# Reading a minibinder's interface, side chain by side chain

The target is a bacterial protein annotated as containing a mycothiol-dependent maleylpyruvate isomerase metal-binding domain: MTAKDELLNAGAREHKAFHEALRGLNEEQMTEVWLGTWSVKDIVAHMSGWHREMGAALERIARGERPIPEGVRYDDVDAWNAGFAAAARDAKVADVLLEFDKSHASFMHVAATVSAERYQPGKTAYKIVDLNSAHHYKEHGDQIRAWRTTRGI

The starting design is a 92-residue minibinder: MSSSERIADLLIEMVEELEKLYSFLKSSPSAQEKAERKFRRYERKLYRLADDRKKRKLESLLRRLQSAIESGRPPFSISSVAISIFFLFLDD

Here is the predicted structure of the unmutated complex.
Amino acid sequence: MTAKDELLNAGAREHKAFHEALRGLNEEQMTEVWLGTWSVKDIVAHMSGWHREMGAALERIARGERPIPEGVRYDDVDAWNAGFAAAARDAKVADVLLEFDKSHASFMHVAATVSAERYQPGKTAYKIVDLNSAHHYKEHGDQIRAWRTTRGI
Amino acid sequence: MSSSERIADLLIEMVEELEKLYSFLKSSPSAQEKAERKFRRYERKLYRLADDRKKRKLESLLRRLQSAIESGRPPFSISSVAISIFFLFLDD
């Protein structure tokens, strides 16, 4: 099994585990603010935002181009995250969850088009995929599970 | 291994270790001290790899993680901070 296969499989596995972390939450619970100024809805929306942004970076890598366009910077992470959450502010929870599944599928599809040699640990494509799929889903899933335990829900 | 590849491995390790520690930050003062020691280790390693231009931007990003440790409140997303640091070094 290649490093690419292991990474993509981990993304699919953690996507499922993230959905399991949400099971049983209603719309009120999904919109409750508990992580700083953010709700579960905000957490999901920002992951979709990064799927779309980093999917474009993977497309550039697949073409042999630099992953970051000229003049684009990601060092103001709070502004990027706030922008992704704000873009979904008026969206229904169901629509945010649907977009997450679509953005996950789109991101993983693009990741599959990048050649296996670019997925050795430490390579750019490996880090983009890991940090915006398996690791990202696990991080927030763990936060959600801890919150639910504390709240008895 | 290139400088960016070494930084990526360091960031993955940092994310995993800090995520574990943040789950216990409010449980005891010793958990907070351990997190600060580990954070300081990663901070020093990253600064050794950064040129002067990157050091200023790196400081801003690392302050978000440091503030979470000091406040005992988990950061919104360690992964988001990590990818921003990664792209800072990738711009070389």

The target's site combines a hydrophobic patch (Met54, Ile68, Tyr74, Ile128), a polar helix (His135, His136, Glu139, His140), and loops carrying Trp38 and Asp75. All structures and binding effects here are computed predictions, not experimental findings. Each step mutates the incumbent, the best design so far.

## The polar helix and its surroundings

Problem 1. Is I78K a help, a hindrance, or neither?

Solution. A predicted hindrance. The binder's Ile78 hydrogen-bonds to target Glu139 through its backbone, and the variant has no reliable placement. Lysine keeps that backbone, so the nonpolar side chain may matter for local structure.

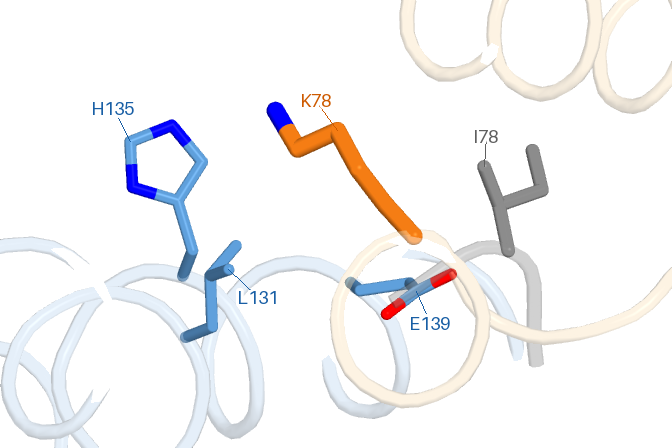
I78K near target His135 and Glu139, with the old side chain gray, the new one orange and target residues blue. Each close-up shows one of several predicted models, with close polar atoms joined by dashes; a bond that most other predictions lack is treated as absent in the text.

Problem 2. Does V15A hurt binding?

Solution. Yes, predicted binding suffers. Val15, in the binder's first helix, rests against target His135. Alanine may be too small to fill that space, and no convincing complex emerges.

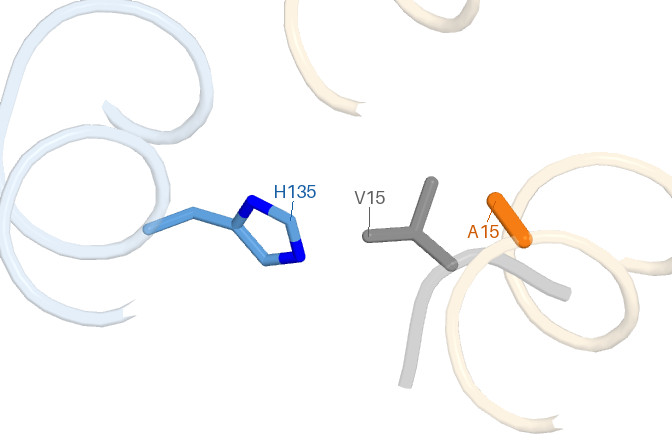
V15A beside target His135.

Problem 3. Imagine the incumbent with R53Q+F76G+S79R. How would its affinity compare?

Solution. Predicted affinity is lower, with no dependable pose. In the binder, glutamine removes a positive charge near target Arg73, glycine deletes a ring lying against target Leu35 and Trp38, and bulky arginine replaces a serine bonded to target Glu139. Either of the last two could be responsible.

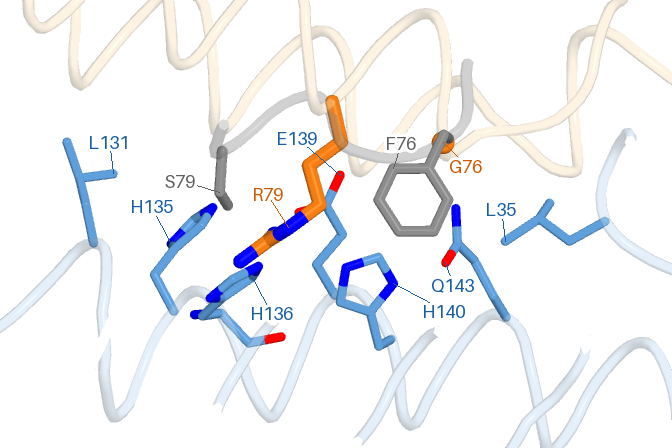
F76G+S79R laid onto the earlier pose, near target Leu35, His136 and Glu139.

## The Asp75 loop and the hydrophobic patch

Problem 4. How does D9E+K57S stack up against the incumbent?

Solution. Roughly level in predicted binding, so the incumbent stays. Binder position 9 contributes little contact either way. Position 57 trades a salt bridge to target Asp75 for a hydrogen bond and escapes repulsion from target Arg73, effects that may cancel.

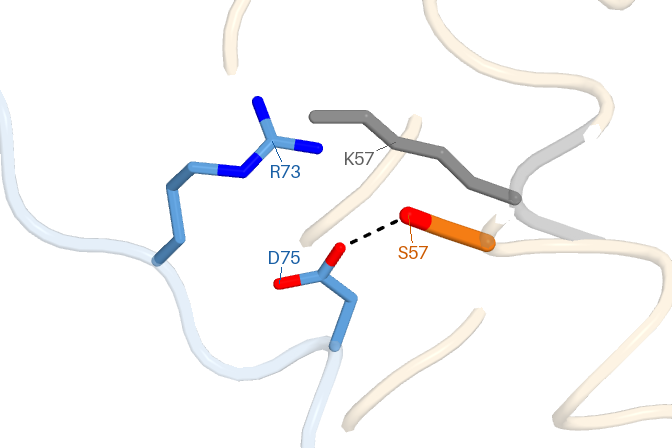
K57S beside target Arg73 and Asp75.

Problem 5. Would S84M+F87R lose grip on the target?

Solution. Yes, its predicted grip loosens and its placement is uncertain. The binder's Ser84 hydrogen-bonds to the backbone of target Tyr74, while Phe87 fills the hydrophobic patch. Burying a charge there is probably costly, though methionine also forfeits serine's bond.

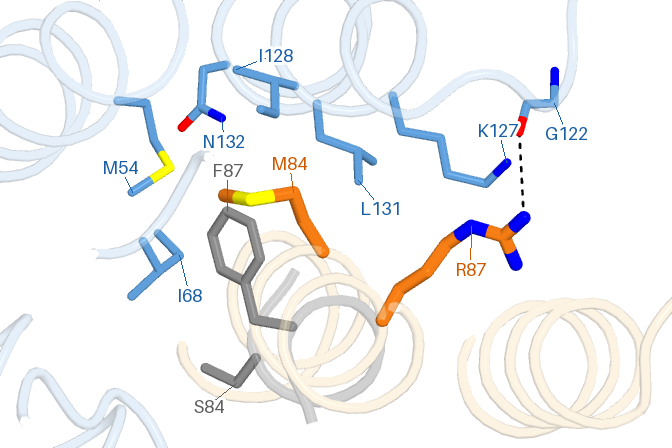
S84M+F87R near target Met54, Ile68 and Ile128.

Problem 6. What is your verdict on S60R+F87M?

Solution. A predicted help, and the new incumbent. The binder's Arg60, in its third helix, takes over Lys57's salt bridge to target Asp75, despite nearby target Arg73. Flexible Met87 keeps phenylalanine's hydrophobic partners and adds target Pro67. Either mutation could supply the gain.

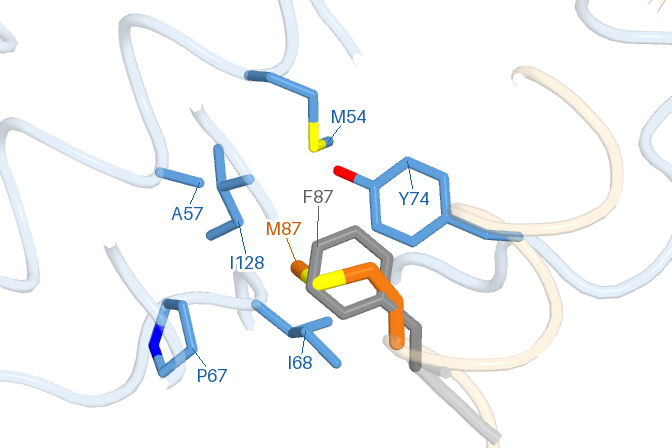
F87M among target Met54, Pro67, Ile68, Tyr74 and Ile128.

Problem 7. Does D9E alone hurt binding?

Solution. No, predicted binding is essentially unchanged, and the incumbent stands. The binder's Asp9 now pairs with target Lys127, which the longer glutamate only grazes. That salt bridge appears dispensable.

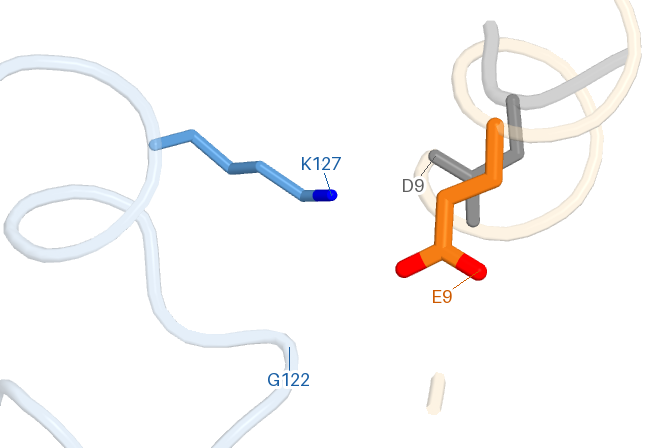
D9E near target Gly122 and Lys127.

Problem 8. Picture a version carrying S79V+M87F. How would its affinity compare?

Solution. It is predicted to be lower. The binder's Phe87 touches the same residues as methionine. Val79 adds nonpolar contact but cannot reproduce serine's side-chain hydrogen bonds to target His135 and Glu139, the likelier cost.

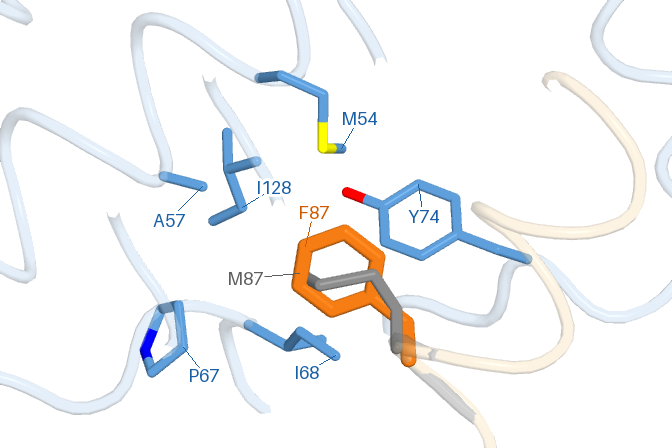
M87F among target Met54, Ile68, Tyr74 and Ile128.

## The binder's last helix and flanking loops

Problem 9. How does S79H+F86Y fare against the incumbent?

Solution. Far behind in predicted binding, without a credible pose. Histidine may crowd the binder's Ser79 site against target His136 and Glu139. Tyrosine adds a hydroxyl to the binder's ring beside target Thr124 and Lys127; their effects are not separated here.

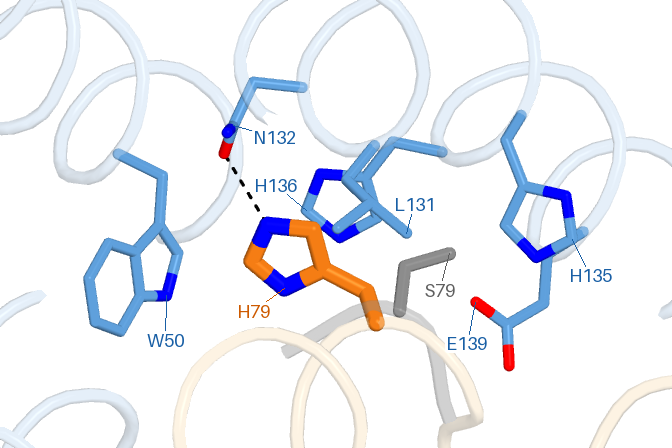
S79H near target His135, His136 and Glu139.

Problem 10. Would R64H+F76M+L88F lose grip?

Solution. No, its predicted grip tightens, making it the incumbent. The binder's Met76 stays against target Leu35 and Trp38 and reaches Gly36, leaving His46, Asn81 and His140. Binder His64 gives up a salt bridge to target Asp78, and Phe88, like leucine, touches target Asp75. These contacts do not readily explain the gain.

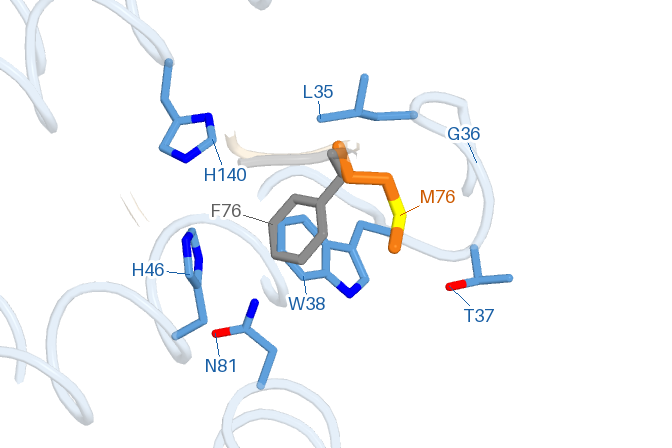
F76M near target Leu35, Gly36 and Trp38.

Problem 11. Is F86Y+L90D a help, a hindrance, or neither?

Solution. A hindrance, by prediction. The binder's Tyr86 keeps target Lys127 but loses Thr124. Binder Leu90 lies against target Pro67 and Thr124, whereas charged Asp90 shifts to target Ile68, plausibly a poor exchange of nonpolar contact.

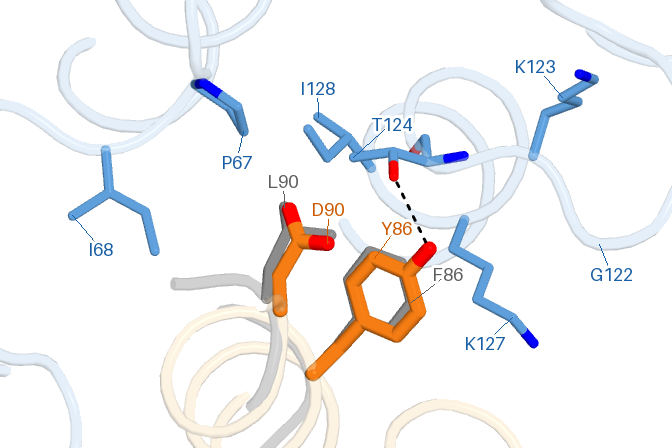
F86Y+L90D near target Pro67, Ile68, Thr124 and Lys127.

Problem 12. Does L61I+F86Y+L90D hurt binding?

Solution. No, it improves predicted binding and becomes the incumbent. The binder's Ile61 settles against target Asp75, which leucine only brushes. Binder Tyr86 now reaches target Leu131 as well as Lys127, while Asp90 makes little contact. Only L61I distinguishes this from the previous step, so it makes the difference in this combination, perhaps by reseating the helices.

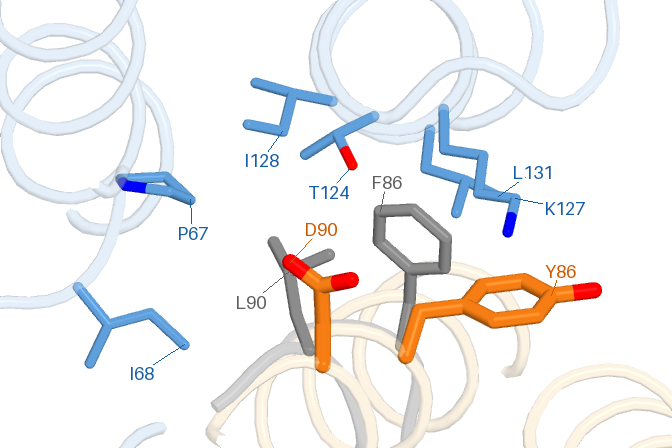
F86Y+L90D near target Pro67, Lys127 and Leu131.

Problem 13. Suppose the only change is S77Q. How would affinity compare?

Solution. Predicted affinity is far lower. The binder's Ser77 nestles against target Trp38 and hydrogen-bonds to His136 and His140. Glutamine merely touches His140, and binder Met76 loses its backbone bond to target Gln143. The longer side chain probably displaces the loop.

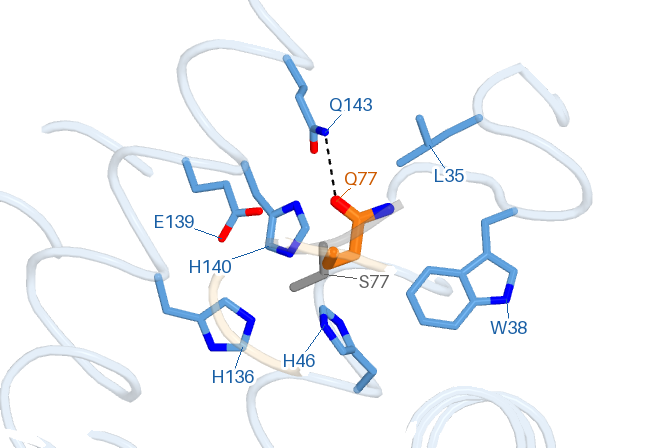
S77Q near target Trp38, His136 and His140.

Problem 14. How does V81F stack up against the incumbent?

Solution. Ahead in predicted binding, so it is carried forward. The binder's Val81 scarcely reaches target Val77, whereas phenylalanine rests on it. Added hydrophobic contact apparently outweighs the lost bond from binder Ser84 to target Tyr74's backbone.

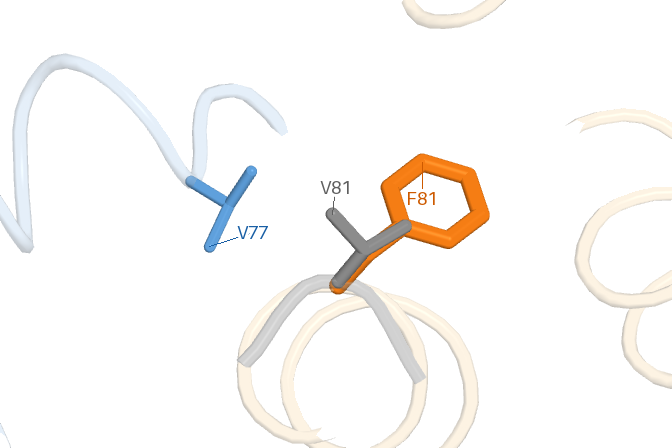
V81F beside target Val77.

## The binder's first helix and the Glu139 contact

Problem 15. Would F24L+I78T lose grip?

Solution. Yes, its predicted grip loosens greatly. Binder position 24 makes no lasting target contact either way, and Thr78 actually adds a hydrogen bond to target Glu139. That leaves the drop unexplained, though either mutation could disturb the binder's own packing.

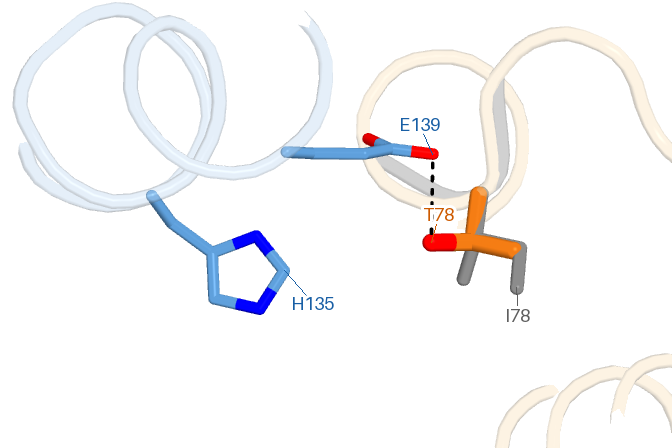
I78T near target His135 and Glu139.

Problem 16. What is your verdict on F24L+K26Y+I78T?

Solution. A large predicted hindrance. Binder positions 24 and 26 stay off the interface, and Thr78 again bonds to target Glu139. Adding tyrosine does not rescue the pair.

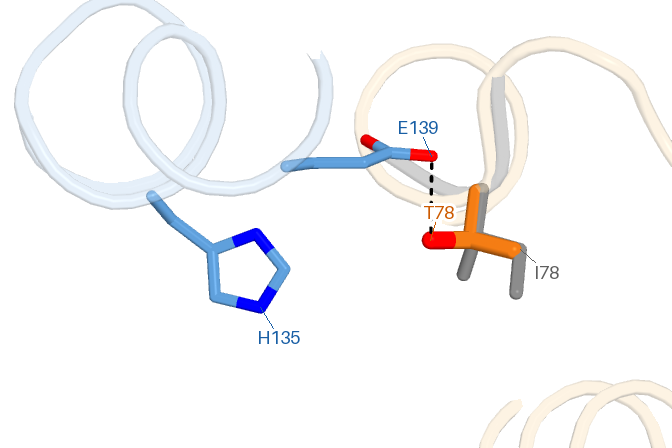
I78T beside target His135 and Glu139.

Problem 17. Does Y22F hurt binding?

Solution. Yes, predicted binding weakens. Neither ring at binder position 22 steadily touches the target, so the contacts offer no explanation. The hydroxyl might support the binder's fold.

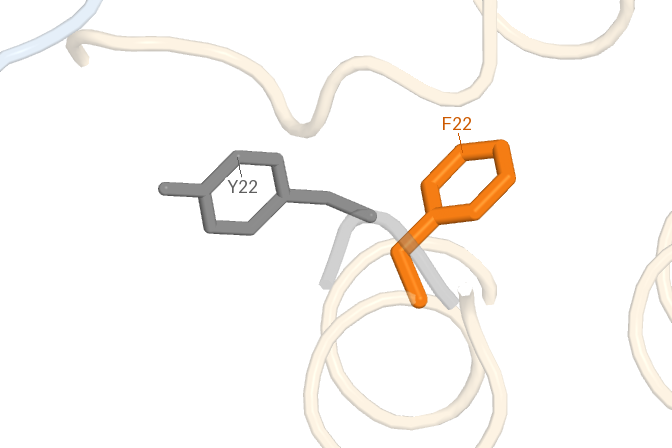
Y22F, with no target residue close enough to draw.

## The whole interface

The overall best comes from step 14 and carries S60R+L61I+R64H+F76M+V81F+F86Y+F87M+L88F+L90D. Its modelled interface is confident, and its predicted binding is far better than the starting design's.

Its sequence is: MSSSERIADLLIEMVEELEKLYSFLKSSPSAQEKAERKFRRYERKLYRLADDRKKRKLERILRHLQSAIESGRPPMSISSFAISIYMFFDDD

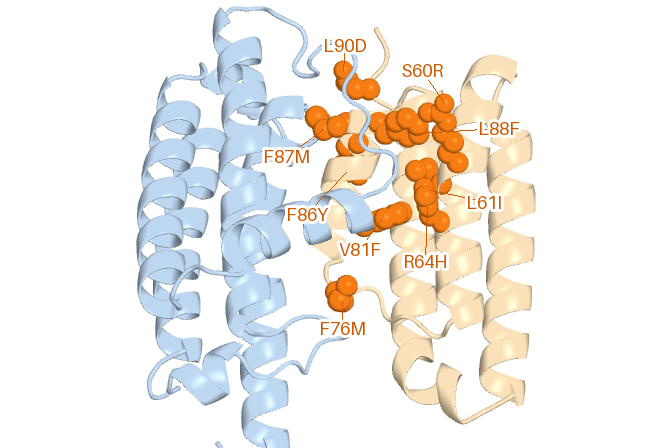
The final complex, with the target pale blue, the binder pale orange and side chains that differ from the start as orange spheres.

The predictions favor small hydroxyl side chains at binder positions 77, 79 and 80, hydrogen-bonding to the target's histidines and Glu139. Around them they favor nonpolar bulk: Met76 against target Trp38, Phe81 against target Val77, and Ile83 and Met87 in the hydrophobic patch. The binder's Arg60 and Ile61 suit target Asp75, with Ile61 important when Tyr86 and Asp90 are present.

They disfavor enlarging binder Ser77, shrinking Val15, putting lysine at 78 or removing Tyr22's hydroxyl. With less certainty, because the mutations come in groups, they also argue against replacing Ser79, and against glycine at 76, arginine at 87, and leucine at 24 paired with threonine at 78.